A glutamate stood out at this site as the only charged side chain on a largely nonpolar helical surface. It belonged to the target, a Sphingomonadaceae protein of the polyketide cyclase / dehydrase and lipid transport family, and the binder was a 113-residue nanobody. Structures and outcomes alike were computed, with each effect taken from a predicted interface score and none confirmed by experiment.

Target sequence: MPAIKKHAQATINRSADDIWARIGNFADISWIPGTEPQNCTMNGNLRSVTKDAWSFNLVQRLTEHDDKRHTYSYDLPEPISFESIAGPGKIVHVLNGTLTVTPTGESQSHVTWDLEAEDFIAGGAFVEYQLALDTVKAELEG

Starting nanobody: EVQLVESGGGVVQPGGSLRLSCVASRINIDNNFMAWYRQTPGNQRDWLATILRGDYTIYADSVKGRFTVSRDNAKNTVYLQMNSLRPEDTALYYCRDLSSGYWGQGTLVTVSS

The two are predicted to dock like this:
């Protein structure tokens, strides 16, 4: 199954540094809806997120992190079975992401979260990413 | 303790429709992945559909186009709308909270003329 690309984005009325302080730590997923910090652990550049109902650990590998450019990227170190979410035989080999904050003004920035994933999960992952950006926009602008 | 309670099952003729409900208590489902399964005697539970955060839905091929999952977060409830029902849809239907792993007790659907 070919991987497809999706692009989540939001304009947030805050400086890039303020936004990055909230979302720029790969190990801190507390800004993402439906996550609990106690279910997230780090081993070097590997982030593990555990949910019993998923019947898998979601392990993602940090591949690039640049605090000055306000960007980080990650991929999958190993294929993961998504059968608990998407049914029998659903194996994810590609789930790549890049989160970037780009200043567009003194107190305004554009946030992008690019993903590349197999077709059967790409739509769901995009919805998760876009919801997270919309949520953190509301949090920071509130 | 977390509870999921399915309802809405019953006897219906082929081609008919039913709407199942799954009411959750002691958890808030609005950020959870929720799923529907069914089980016939002597078989494992078959996955039917999953609803993700933001109400994105994924369906098994056997029910796609006939079944629709939705939820009402204000009522802490997930629904399964079943249309164009067939005798092979006869089963015990379960909802599951994928975040906690808890199952409901099931509601029986019988499709018979």
């Amino acid at each position: 199954m070919p991987a497809i690309k999706k692009h989540a984005q939001a304009t947030i009325n805050r400086s890039a540094d303020d936004i990055w302080a909230r979302i720029g730590n790969f190990a801190d997923i507390s800004w993402i809806p439906g996550t609990e910090p106690q279910n997230c652990t780090m081993n070097g550049n590997l982030r593990s997120v555990t949910k019993d109902a998923w019947s898998f650990n979601l392990v993602q590998r940090l591949t690039e992190h640049d605090d000055k450019r306000h960007t980080y990227s990650y991929d999958l170190p190993e294929p993961i079975s998504f059968e608990s979410i998407a049914g029998p035989g659903k194996i994810v080999h590609v789930l790549n992401g890049t989160l970037t904050v780009t200043p567009t003004g003194e107190s305004q920035s554009h946030v992008t979260w690019d993903l590349e994933a197999e077709d059967f999960i790409a739509g769901g992952a995009f919805v998760e990413y876009q919801l997270a950006l919309d949520t953190v926009k509301a949090e920071l602008e509130g | 303790e977390v509870q999921l309670v399915e309802s809405g099952g019953g006897v219906v003729q082929p081609g008919g429709s039913l709407r199942l409900s799954c009411v959750a208590s002691r958890i808030n489902i609005d950020n959870n992945f929720m799923a529907w399964y069914r089980q016939t005697p002597g078989n494992q539970r078959d996955w039917l559909a999953t609803i993700l955060r933001g109400d994105y839905t994924i369906y098994a091929d056997s029910v796609k186009g006939r079944f629709t999952v939705s939820r009402d977060n204000a009522k802490n409830t997930v629904y399964l709308q079943m249309n164009s029902l067939r005798p092979e849809d006869t089963a015990l239907y379960y909802c599951r909270d994928l975040s906690s792993g808890y199952w409901g007790q099931g509601t029986l659907v019988t499709v018979s003329s």

That glutamate was E128. Numbering is sequential along each chain, without an antibody scheme. Edits were always in the binder, and "the parent" means the best design at the time.

## Candidate 1: L98F

L98F, in CDR3, gave a large predicted loss. The leucine had shared a backbone hydrogen bond with target A53, and the variant could not be placed confidently. The bulkier ring may have kept the backbones apart.

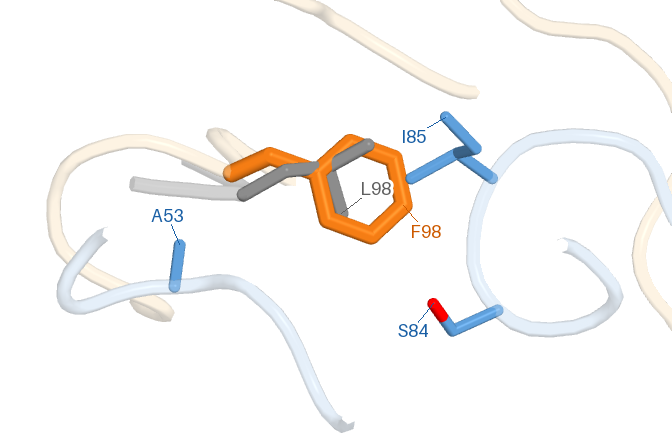
L98F beside target A53, S84 and I85, with the old side chain gray, the new one orange and the target blue, as in all close-ups. Each close-up shows one of several predicted models, with close polar atoms joined by dashes; the text counts only contacts that most of the models share.

## Candidate 2: G54W

G54W, in CDR2, ranked far worse. The glycine had only grazed target V127, and tryptophan left no reliable pose. Perhaps space was short, or the loop needed glycine's backbone freedom.

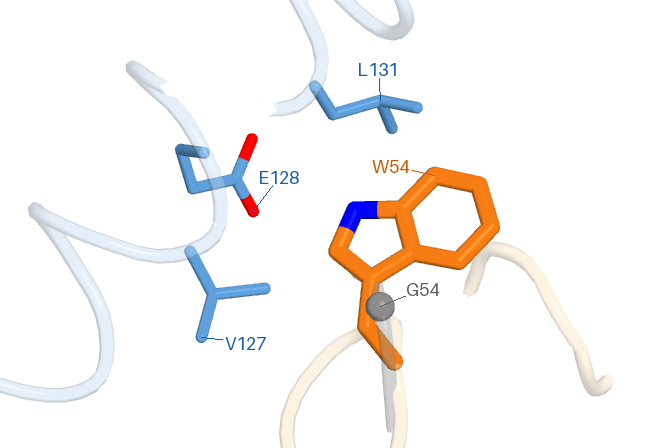
G54W near target V127, E128 and L131.

## Candidate 3: S100P

S100P, in CDR3, was inferior by the score. The serine had brushed target A53, whereas proline made no lasting contact. In CDR2, R53 also lost its packing on target E128, and Y56 on target V127, suggesting that a stiffer CDR3 shifted the whole binder.

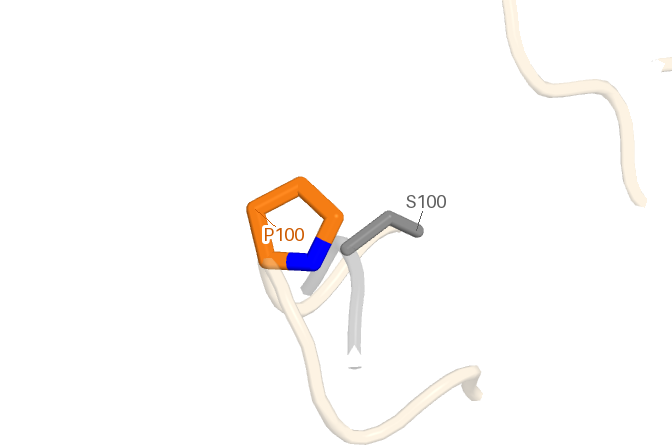
S100P, with the old binder laid onto the new pose and no target residue close enough to draw.

## Candidate 4: R53Y, L98D and S99V

Together, R53Y in CDR2 and L98D and S99V in CDR3 were expected to make a much weaker binder. Binder R53 had formed a salt bridge with target E128, hydrogen-bonded to the backbone of P33, and packed on P33, G34 and L131. Binder L98 and S99 had met the target's K51–A53 loop. No dependable pose remained, and the loss could not be assigned to one edit.

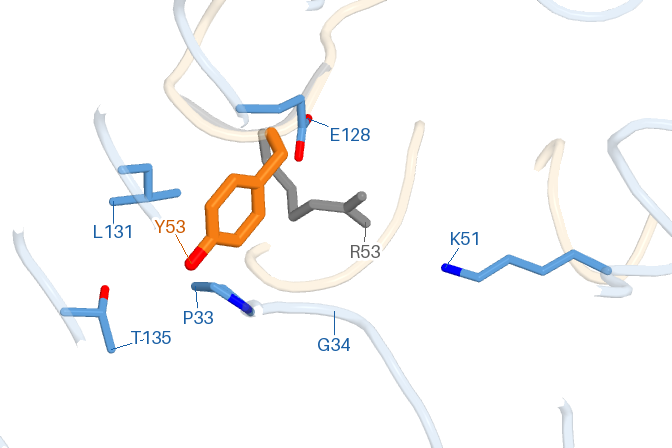
R53Y laid onto the parent's pose, near target P33, G34, K51, E128 and L131.

## Candidate 5: S99E

S99E, in CDR3, ranked better. Serine had only skimmed target K51, D52 and A53, but the longer, negative glutamate formed a salt bridge with K51. Binder L98 also gained packing on target A53, so the charge pair probably steadied CDR3 against this loop. The edit was carried forward.

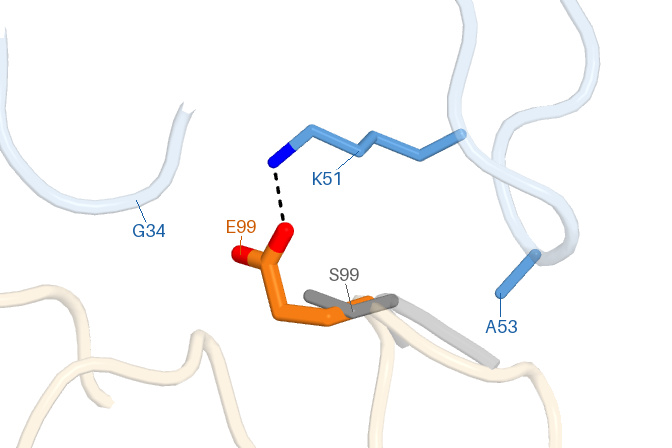
S99E near target G34, K51 and A53.

## Candidate 6: G54W

G54W, now alongside E99, was far inferior by the score. The glycine had lightly touched target V127 and L131, and tryptophan again left the pose uncertain. Those nonpolar neighbours apparently offered no usable pocket for a large ring.

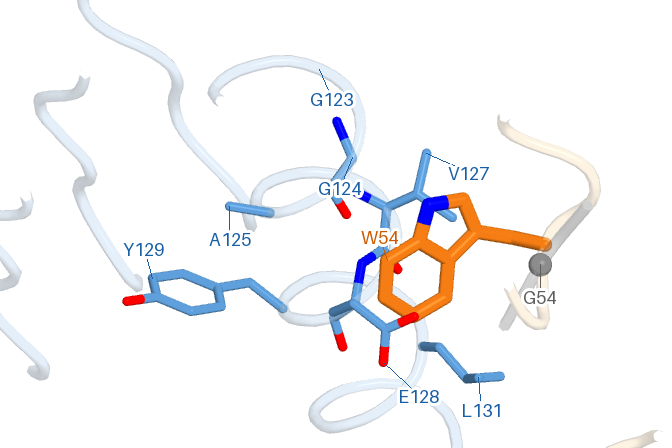
G54W laid onto the parent's pose, near target G124, V127, E128 and L131.

## Candidate 7: R53Y

R53Y alone produced a large predicted loss. Tyrosine could not replace the arginine's salt bridge to target E128, and no trustworthy pose emerged. Positive charge seemed useful here even with target K51 close by.

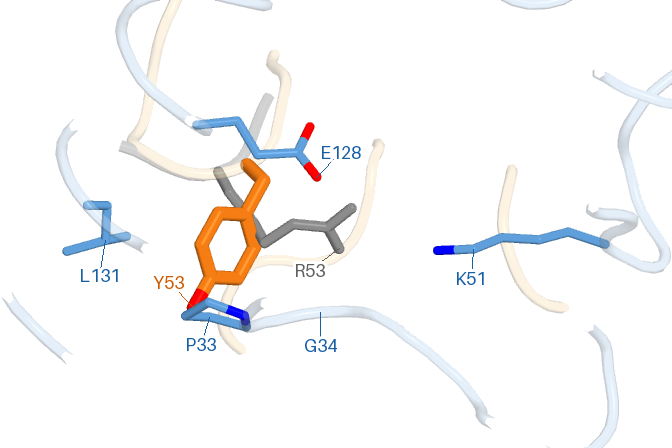
R53Y among target P33, G34, K51, E128 and L131.

## Candidate 8: Y56K, R96T and D97Y

Y56K in CDR2, with R96T and D97Y in CDR3, ranked much worse. Binder Y56 had covered target G123, G124 and V127, while R96 had packed on target A53 and D97 had just reached it. The model found no convincing arrangement, and disruption of either loop could have been responsible.

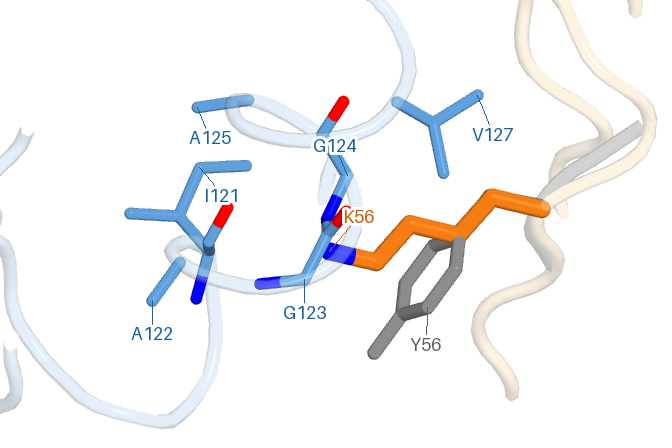
Y56K laid onto the parent's pose, near target G123, G124 and V127.

## Candidate 9: G101H

G101H, in CDR3, was expected to be a weaker binder. It exchanged a faint contact with target A53 for equally faint ones with D52 and S55. Meanwhile, binder F33, L52 and R53 lost packing on target E128, G124 and P33, respectively. The added bulk may have tilted the nanobody.

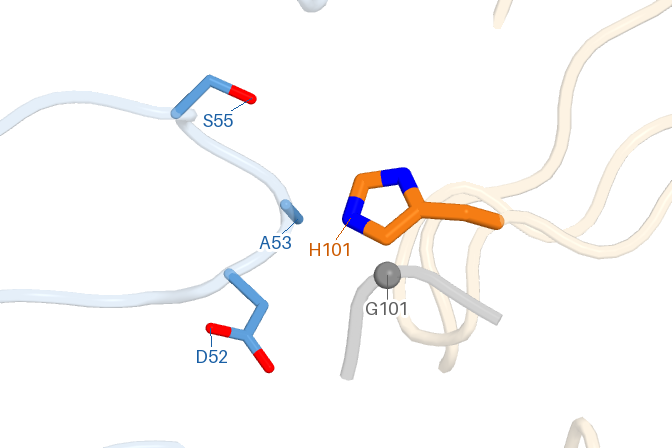
G101H near target D52, A53 and S55.

## Candidate 10: L52F

L52F, in CDR2, was inferior by the score. The ring kept leucine's contact with target G124 and reached I121. Binder Y37 gained a hydrogen bond to the target's S84 backbone, and L98 gained packing on target I85, but binder F33 lost its own packing on I85. That loss may have outweighed the additions, though the contacts did not settle it.

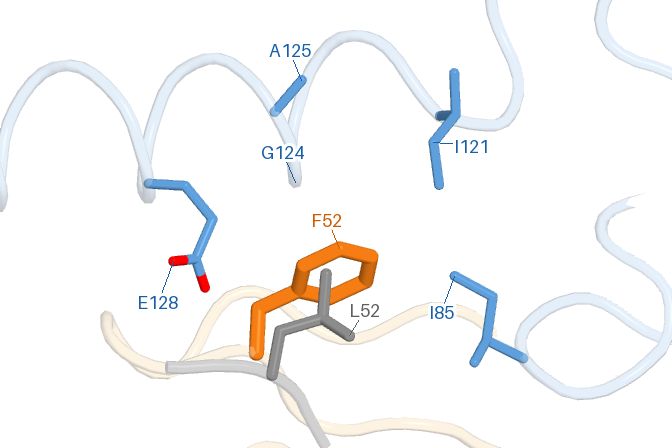
L52F near target I85, I121 and G124.

## Candidate 11: R53K

R53K ranked far worse. Lysine preserved the charge, yet the complex could not be modelled with confidence. It lacks arginine's reach and flat guanidinium group, which probably let one side chain engage both target E128 and the P33 backbone.

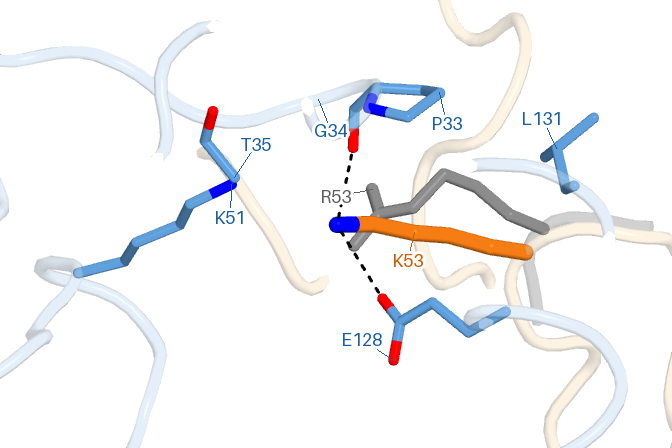
R53K among target P33, G34, K51, E128 and L131.

## Candidate 12: R53K, Y56F and E99R

Combining R53K, Y56F and E99R brought a large predicted loss. The edits altered the binder's partner for target E128, trimmed the ring over target G123 and G124, and reversed the charge facing target K51. No reliable pose survived. Since R53K alone had done similar damage, this said little about the other two.

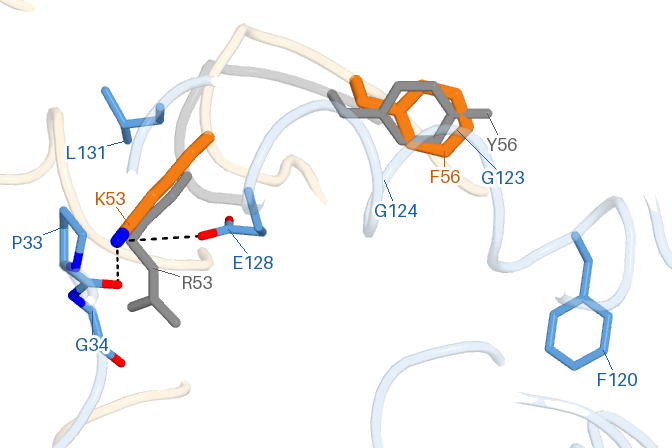
R53K and Y56F near target P33, G34, G123, G124 and E128.

## Candidate 13: F33Y

F33Y, in CDR1, was superior by the score. The ring still packed on target I85 and E128, and its new hydroxyl could donate a hydrogen bond to E128. That bond appeared, while binder R53 lost a backbone hydrogen bond to the same glutamate but kept its salt bridge. The trade seemed favorable, and Y33 joined E99 in the parent.

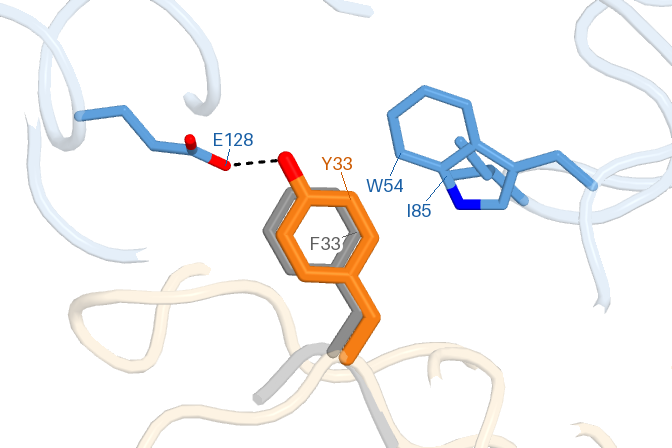
F33Y beside target W54, I85 and E128.

## Candidate 14: R53K

With Y33 in place, R53K was expected to be a far weaker binder. Arginine had still paired with target E128 and packed on P33, G34 and L131, whereas lysine left the placement unresolved. The tyrosine's bond to E128 apparently could not compensate.

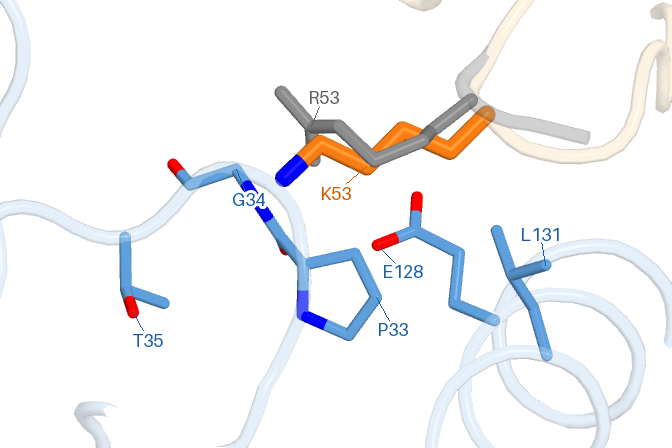
R53K laid onto the parent's pose, near target P33, G34, E128 and L131.

## Candidate 15: D30R, Y56F and I58F

D30R in CDR1, with Y56F and I58F in CDR2, gave a predicted gain. Position 30 made no persistent target contact before or after. Binder F56 stayed on target G123 and G124 but lost V127. Binder I58 had packed only on target A86, while F58 also reached I85 and F120. Wider nonpolar packing was a plausible cause, although no edit was isolated. All three were carried forward.

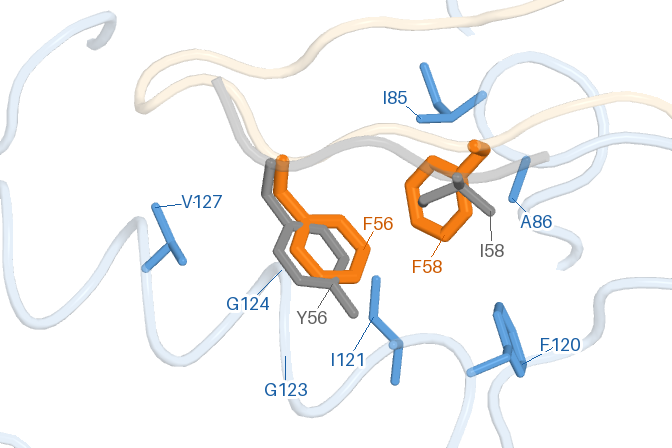
Y56F and I58F near target I85, A86, F120, G123 and G124.

## Candidate 16: F56D

F56D ranked far worse. The ring had lain on target G123 and G124, and aspartate yielded no credible pose. Glycines expose a flat stretch of helix, which likely suited an aromatic face better than a short, charged group that is costly to bury.

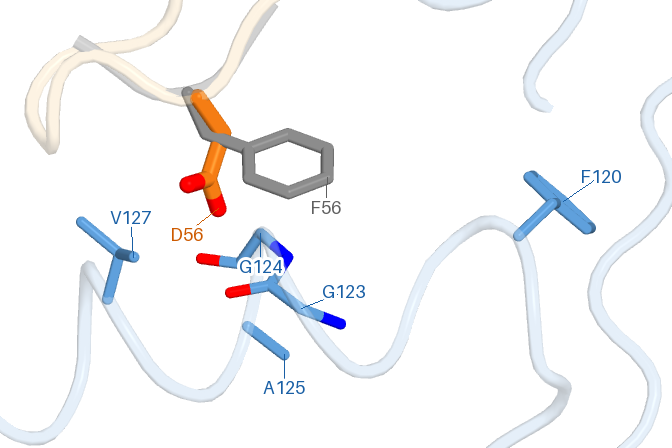
F56D laid onto the parent's pose, near target F120, G123, G124 and V127.

## What the target wanted

The best design was candidate 15, carrying D30R, F33Y, Y56F, I58F and S99E. It ranked far better than the start and had a confidently predicted interface.

Final nanobody: EVQLVESGGGVVQPGGSLRLSCVASRINIRNNYMAWYRQTPGNQRDWLATILRGDFTFYADSVKGRFTVSRDNAKNTVYLQMNSLRPEDTALYYCRDLESGYWGQGTLVTVSS

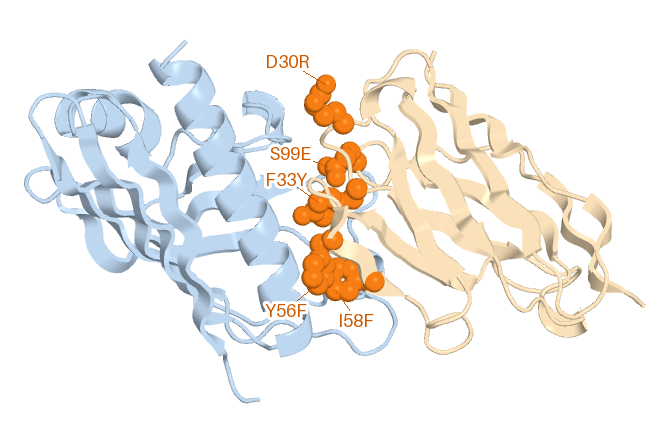
The final complex, with the target pale blue, the binder pale orange and side chains that differ from the start as orange spheres.

The predictions favored meeting target E128 with a salt bridge from binder R53 and a hydrogen bond from Y33, and meeting target K51 with binder E99. Around those polar contacts, the best design had aromatic rings at binder 56, over target G123 and G124, and at 58, against target I85, A86 and F120. Binder W47 covered target A86 to P88, T50 hydrogen-bonded to the target's I85 backbone, and R96 and L98 packed on target A53. Of those four, only L98 was edited alone.

The predictions argued against replacing binder R53, even with lysine, and against aspartate at 56 or proline at 100. They also disfavored large rings in place of binder L52, G54, L98 and G101, even when those rings added contacts, as at 52.